User: The target is O-acetyl-ADP-ribose deacetylase from Bacillota.

Target sequence: MGEQGHEEPTGQAKITKAYNLPCRYVLHTVGPIVQGKLTEKHCALLRSCYLSCLELASAYGLESVAFCCISTGVFCFPNDKAAQIAVQTVQEYLEETPDSSVKNVIFNVFKNEDLQIYERILRS

Starting minibinder: MEKVIEDLKNVAKKVKKEAGDDFTIEFLNFSVVGDNYIASFEVQAKGMPPTNRVILYDKKNKDMVAVVSGYYSEKTEKVSDELIAEVAKVFESL

Backbone model:
Amino acid sequence: MGEQGHEEPTGQAKITKAYNLPCRYVLHTVGPIVQGKLTEKHCALLRSCYLSCLELASAYGLESVAFCCISTGVFCFPNDKAAQIAVQTVQEYLEETPDSSVKNVIFNVFKNEDLQIYERILRS
Amino acid sequence: MEKVIEDLKNVAKKVKKEAGDDFTIEFLNFSVVGDNYIASFEVQAKGMPPTNRVILYDKKNKDMVAVVSGYYSEKTEKVSDELIAEVAKVFESL
């Protein structure tokens, strides 16, 4: 399966201001769907989701952002690899962009397996 | 803490009732991290992949930002706006 014409905007993000709600923002992102084996393109697209969200959050002066586990579950990205990419992308972003308004990034996970994975990675 | 969780569960029920039978809306969790209130929900339109919403309220700056991940549609966008508005009412009352 190759790329053809009207592709989904996977790996991108956009920001909208919530209708009728001052100082409220919505960041939309679509993570890759993994069909078959995990590829480097899947990994790059997932990194792009996090990075795009962080860049947009900073452009709008947001100090804190929380993420769920993008592309796991029914999108089939393996949980441990997805967590590695998420943490690495955020850590590199924060280290490399000290002028960003984003100072706090929270990974909001609720499944015990994901929590154990994230805690292990963040401890290392 | 129990009152906030009960209120957020009731938000999910209210938004589901207004969105209709073609949607499921599930409250997932509530957390407090520093000056931030954080709630997560799963929203799924019938026949579509689920979408997650992680809603953060920064009490210090009085900012709210939601991250919507997964595949979404125009139908779910309207439901998302209602969900965020109702969550904002809960968080701003704390």
């Amino acid at each position: 399966m190759g790329e053809q014409g009207h592709e989904e905007p996977t790996g991108q993000a956009k920001i909208t201001k919530a209708y009728n709600l001052p100082c409220r923002y919505v960041l939309h992102t679509v993570g890759p769907i993994v069909q078959g084996k995990l590829t480097e393109k899947h990994c790059a697209l997932l990194r792009s989701c996090y990075l795009s969200c962080l860049e947009l959050a900073s452009a709008y002066g947001l100090e804190s952002v929380a993420f769920c586990c993008i592309s796991t579950g029914v999108f089939c990205f393996p949980n441990d690899k997805a967590a590695q990419i998420a943490v690495q992308t955020v850590q590199e972003y924060l280290e490399e962009t000290p002028d960003s308004s984003v100072k706090n990034v929270i990974f909001n996970v609720f499944k015990n397996e994901d929590l154990q994975i994230y805690e292990r990675i963040l401890r290392s | 803490m129990e009152k906030v969780i009960e209120d957020l569960k009731n938000v999910a029920k209210k938004v589901k009732k207004e969105a209709g039978d073609d949607f499921t809306i599930e409250f997932l969790n509530f957390s407090v991290v520093g000056d931030n209130y954080i709630a997560s929900f799963e929203v799924q339109a019938k026949g579509m992949p689920p979408t997650n919403r992680v809603i953060l309220y920064d009490k210090k700056n009085k900012d709210m930002v939601a991250v919507v991940s997964g595949y979404y549609s125009e139908k779910t966008e309207k439901v998302s706006d209602e969900l965020i508005a109702e969550v904002a009412k809960v968080f701003e009352s704390l």

Model: All structures and binding outcomes here are computed, and none has been measured experimentally.

User: Is L56Q+V68M+Y72R+E92Y a predicted improvement or a regression over the starting design?

Model: A predicted regression. On binder strand 3, Gln56 hydrogen-bonds to target Ser64 and Ala66 where leucine made nonpolar contact. Met68 adds contact with target Val26, but loop residue Arg72 brings positive charge near target Lys14, and helix residue Tyr92 gives up a salt bridge with target Arg24. Those charge changes may outweigh the gains.

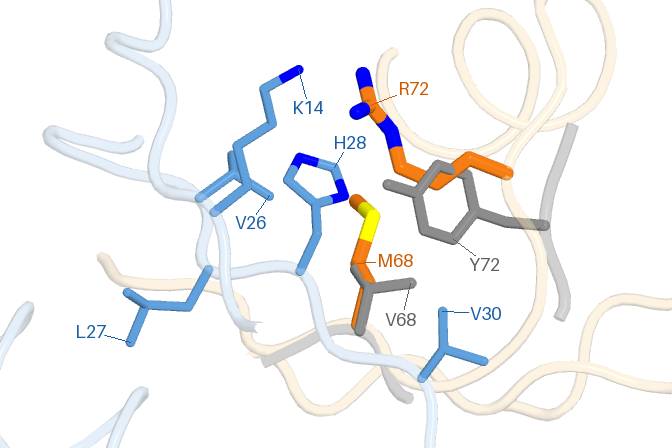
Y72R and V68M near target Lys14, Val26 and His28, with old side chains gray, new ones orange and target residues blue. In every panel, a dashed line is a polar contact in that particular model; some don't hold up in repeat predictions, and the text doesn't count them.

User: How would you characterise the impact of V54M+Y71N on the bound state?

Model: It is predicted to be strongly destabilised. Met54, on binder strand 3, meets target Ala66, Cys68 and Asn108 just as valine did, and loop position 71 only grazes the target with either residue. The contacts leave this unexplained, though methionine may be too long for the site.

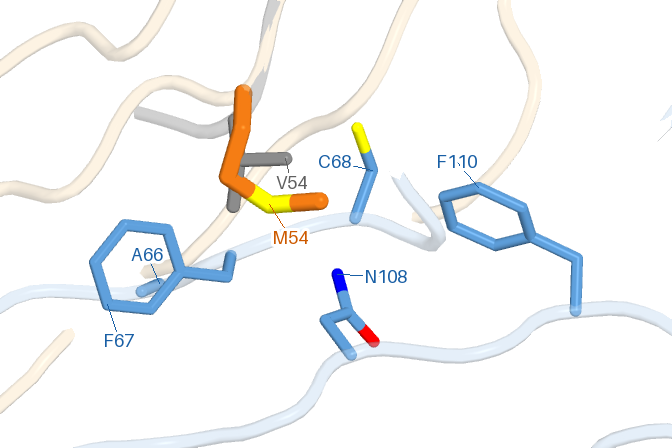
V54M beside target Ala66, Cys68 and Asn108.

User: Does V68A+S69D hurt binding?

Model: No, predicted binding is essentially unchanged, and the starting design stays. On binder strand 4, Ala68 keeps valine's backbone hydrogen bonds to target Leu27 and Thr29, which need no particular side chain. Asp69 settles against target Cys68, which serine only brushed.

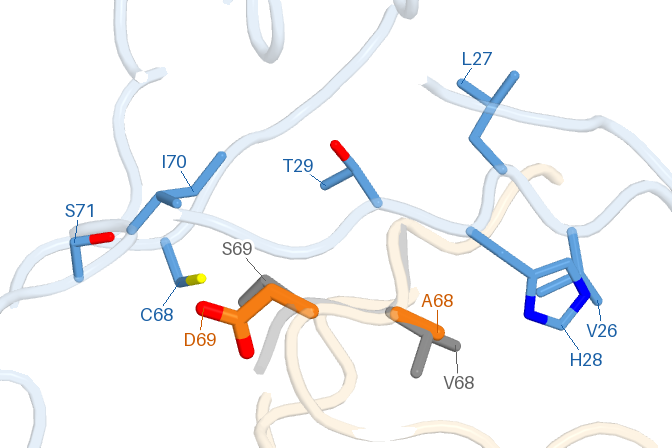
V68A and S69D near target Leu27, Thr29 and Cys68.

User: Before I put L28R+A85L on the order sheet, does it hurt binding?

Model: No, it is predicted to help, and this becomes the best design so far. Arg28, on binder strand 1, lies against target Phe110 as leucine did; arginine's long chain and flat charged tip can suit an aromatic ring. In helix 2, Leu85 contacts target Tyr19 where alanine touched Leu21, perhaps burying more surface. Either substitution could be responsible.

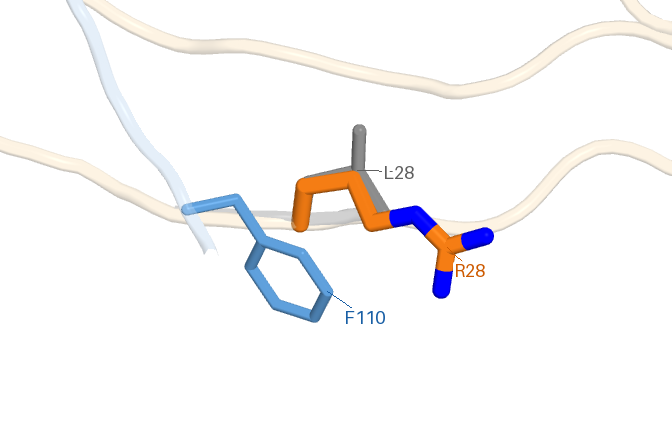
L28R beside target Phe110.

User: True or false: adding V54A+Y72M would boost affinity.

Model: False; predicted affinity stays level, so neither is kept. Binder Ala54 retains target Ala66 and trades Cys68 and Asn108 for Phe67, while Met72 replaces tyrosine against target His28. Binder Gly70 gains a hydrogen bond to that histidine, but Lys60 loses its salt bridge with target Glu63, so the changes may cancel.

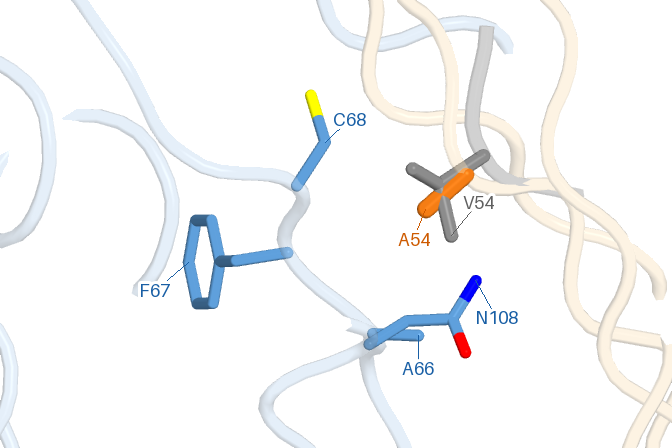
V54A among target Ala66, Phe67, Cys68 and Asn108.

User: With N61S+V67Y, is binding tightened or loosened?

Model: Loosened, by the look of the prediction. Ser61, in a binder loop, drops asparagine's hydrogen bond to target Glu63. On strand 4, valine touched target Leu27 and Phe67; Tyr67 keeps Leu27 but reaches toward Ser64, Val65 and Ala66. Binder Ile38 and Val54 lose target Ala66, suggesting that the ring crowds its neighbours.

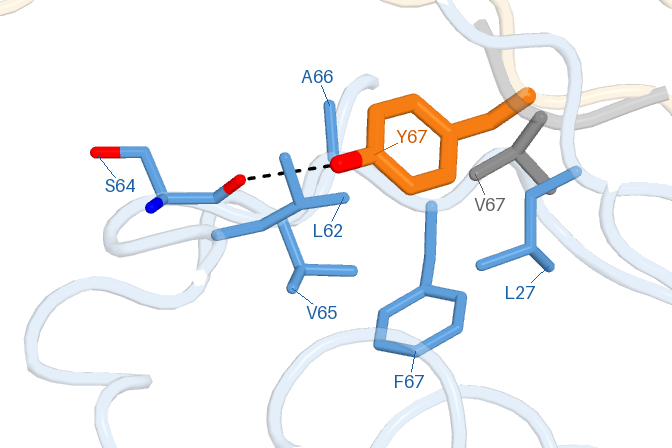
V67Y among target Leu27, Ser64, Val65, Ala66 and Phe67.

User: Is N36L+D58N+I84T+L85F an improvement or a regression over the best design so far?

Model: A large predicted regression. Leu36, on binder strand 2, firms up contact with target Ile106, and Asn58 removes a negative charge near target Glu63. However, helix residues Thr84 and Phe85 shift from target Ala18 and Tyr19 to Cys23 and Leu21, while binder Val33, Ile38 and Lys60 lose contacts. A reseated helix may cost more than the local gains provide.

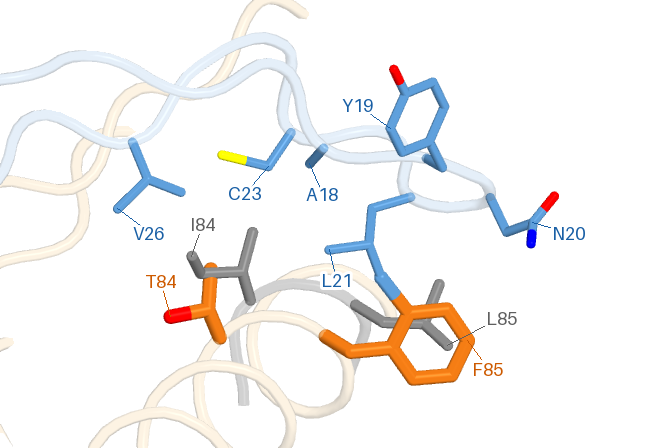
I84T and L85F near target Ala18, Tyr19, Leu21 and Cys23.

User: What does N52K+A66R do to the bound state?

Model: It greatly destabilises the modelled complex. Lys52, on binder strand 3, keeps target Cys68 and adds hydrogen bonds to Cys69 and Thr72. Binder Arg66 retains its backbone pairing with target Tyr25 and Leu27 and now touches Val26. Yet the binder shifts and loses contacts with target Leu62, Glu63 and Ala66, perhaps to accommodate these long, charged side chains.

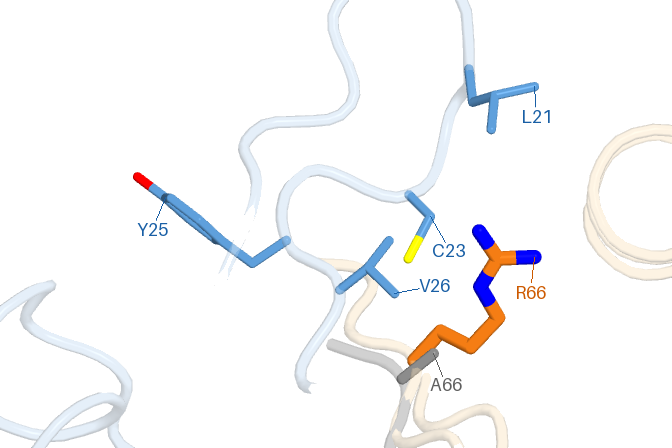
A66R near target Tyr25 and Val26.

User: Does A66G+E92I hurt binding?

Model: Yes, it is predicted to hurt. Binder Gly66 preserves the same backbone pairing, but glycine's flexibility generally weakens a strand. Ile92 exchanges the salt bridge with target Arg24 for contact with Leu21, and binder Val65 loses target Leu27. Either substitution could carry the cost.

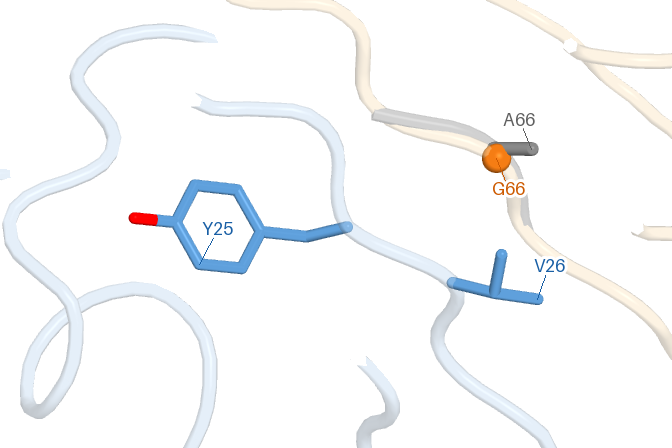
A66G beside target Tyr25 and Val26.

User: Before I order R53H+V54A+M64A+Y72M, does binding suffer?

Model: No, predicted binding improves, making this the best design so far. Binder Ala54 contacts target Ala66, Phe67 and Cys68, and Met72 stays against His28. That pair was neutral alone, which points to R53H, M64A or their interplay with it. Position 53 has no lasting target contact before or after. Ala64 keeps methionine's backbone bonds to target Cys23 and Tyr25 and its contact with Arg24. Neighbouring Asp63 now reaches both Cys23 and Tyr25, so the smaller residue may let strand 4 sit closer.

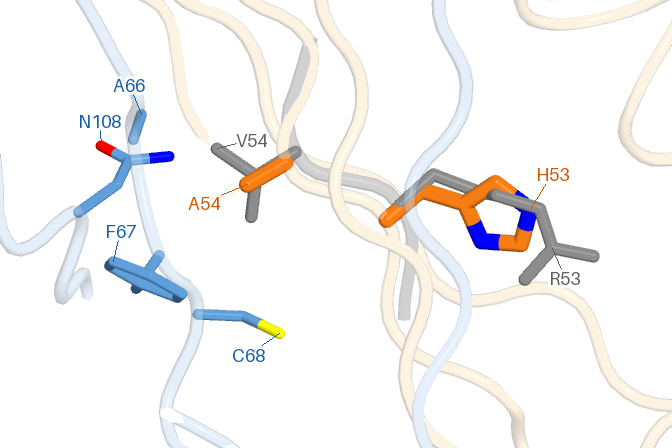
V54A and R53H, with target Ala66, Phe67, Cys68 and Asn108.

User: True or false: P49L+Y71P would raise affinity.

Model: False; computed affinity holds level, and the pair is not kept. In the binder's loops, Leu49 extends proline's contact with target Phe75 to Ile33 and Val74. Tyr71 has come to touch target Glu7, Val30, Ile33 and Phe75, of which Pro71 keeps only Phe75. One loop may gain what the other loses.

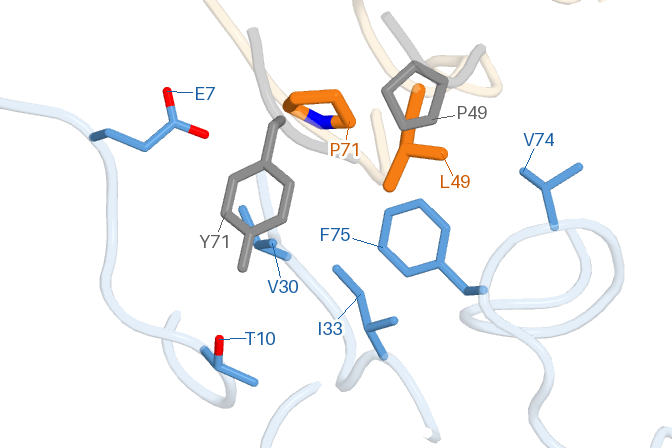
Y71P and P49L near target Val30, Ile33, Val74 and Phe75.

User: Does Y71S+E92Y tighten or loosen binding?

Model: It loosens it in the prediction. Binder Ser71 replaces the ring's broad contact with a hydrogen bond to target Glu7. Position 92, where glutamate now rests against target Pro22, hydrogen-bonds to that residue's backbone as tyrosine. These exposed bonds may not repay the lost packing, which includes binder Ala54 against target Cys68.

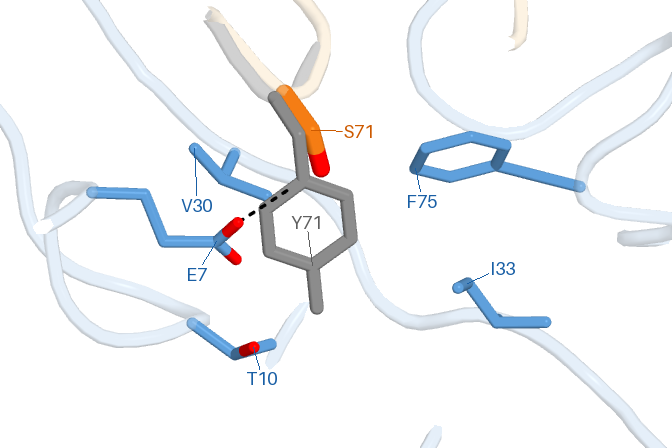
Y71S near target Glu7, Val30, Ile33 and Phe75.

User: Is A64M+S69A+M72Y+L85A an improvement or a regression?

Model: A regression, as modelled. Binder Ala69 gains firmer contact with target Ile70, and Tyr72 adds Lys14 to His28. Met64 keeps its backbone bonds, but Asp63 loses target Cys23 and Tyr25, fitting the idea that position 64 is better small. Shortening Leu85 also swaps its current partner, target Arg24, for Tyr19, so the cause is not isolated.

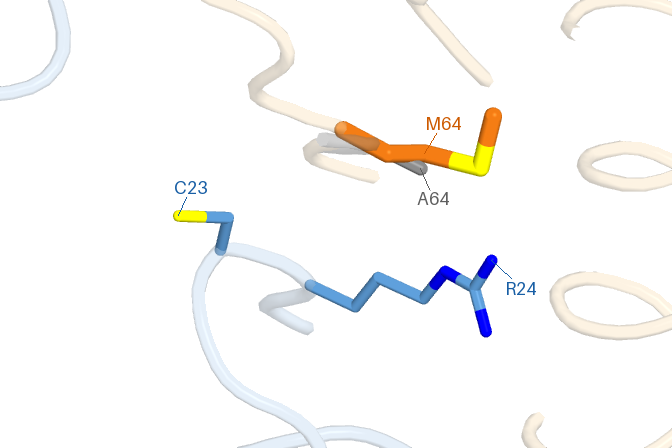
A64M beside target Cys23 and Arg24.

User: How does N29P+L56F+S69D+Y71I affect the bound state?

Model: It is sharply destabilised in the prediction. Pro29 loses asparagine's hydrogen bond to target Asn108 and may distort binder strand 1. Phe56 trades target Val65 for Ile106, while nearby Ala54 loses target Ala66 and Phe67, suggesting crowding. Ile71 retains only target Phe75. Asp69 gains hydrogen bonds to the backbone of target Gly31 and Ser71 and was tolerated earlier, making it a less likely cause.

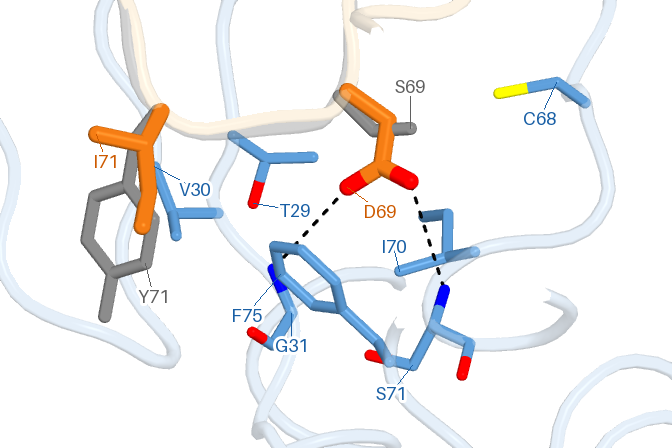
S69D and Y71I near target Gly31, Ile70, Ser71 and Phe75.

User: Does A64W+S73H hurt binding?

Model: Yes, predicted binding suffers badly. Binder Trp64 still touches target Arg24 and pairs with Tyr25, but loses the backbone bond to Cys23. Loop position 73 has no persistent target contact either way, so the likelier explanation is that the bulky ring pries open the end of the strand pairing.

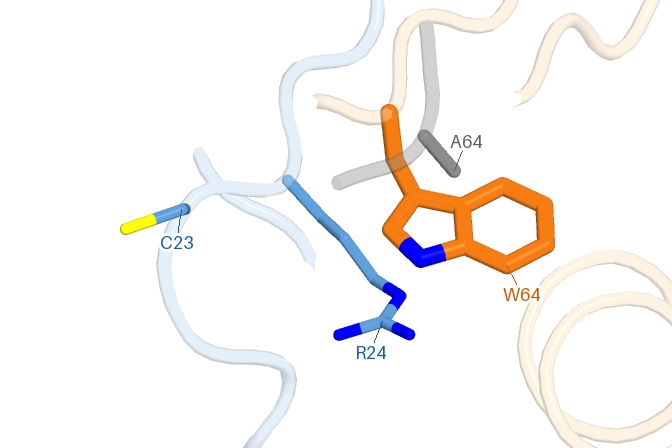
A64W beside target Cys23 and Arg24.

User: Before S40G+Y71P goes on the order sheet, does it hurt binding?

Model: No, it is expected to help, and both substitutions are kept. On binder strand 2, Gly40 gives up serine's hydrogen bond to target Asn108, while Pro71 only skims target Glu7 and Phe75. These thinner contacts do not explain the gain. Proline may stiffen the loop, but it brought no net benefit alongside P49L, so neither substitution gets sole credit.

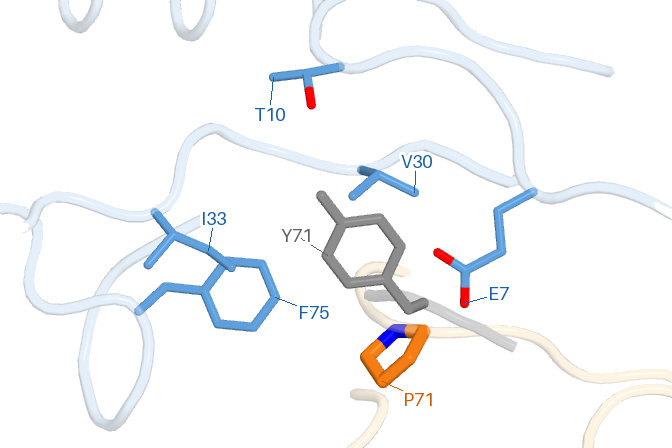
Y71P near target Glu7, Val30, Ile33 and Phe75.

User: Which design is best overall, and what does this target want?

Model: The best carries L28R+S40G+R53H+V54A+M64A+Y71P+Y72M+A85L and is predicted to bind far better than the start, with a confidently modelled interface.

Final sequence: MEKVIEDLKNVAKKVKKEAGDDFTIEFRNFSVVGDNYIAGFEVQAKGMPPTNHAILYDKKNKDAVAVVSGPMSEKTEKVSDELILEVAKVFESL

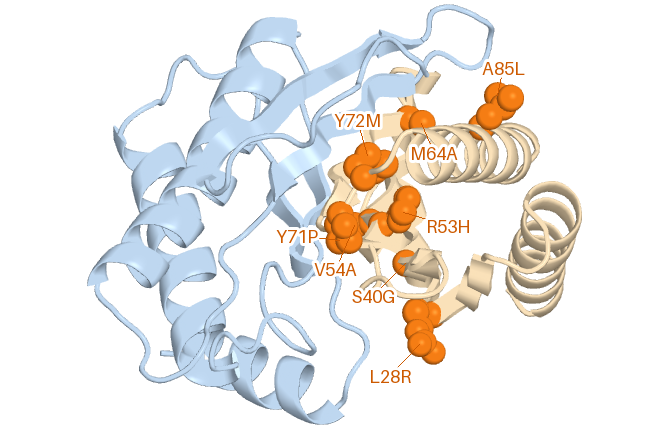
The whole final complex, with the target pale blue, the binder pale orange and side chains that differ from the start as orange spheres.

The predictions favor a binder strand that pairs with the target's backbone, through positions 64, 66, 68 and 70 against target Cys23, Tyr25, Leu27 and Thr29. Alanine appears to suit 64 and 66, and valine or alanine suits 68.

Beside that strand, they favor modest nonpolar side chains: binder Val33, Ile38, Ala54, Leu56, Val65 and Val67 cover target Leu27, Leu62, Val65, Ala66, Phe67 and Ile106. Binder Arg28 and Asn29 meet target Phe110 and Asn108, Lys60 complements target Glu63, Met72 lies against His28, and Ile84 and Leu85 cover Arg24.

Candidates fare worse in the predictions when they add bulk at binder positions 54, 56, 64, 66 or 67, put proline at 29 or glycine at 66, replace Glu92, or bring positive charge near target Lys14. All these substitutions come in combinations, so each warning is an inference. Overall, the predictions favor a close, uncrowded strand pairing over extra side-chain hydrogen bonds.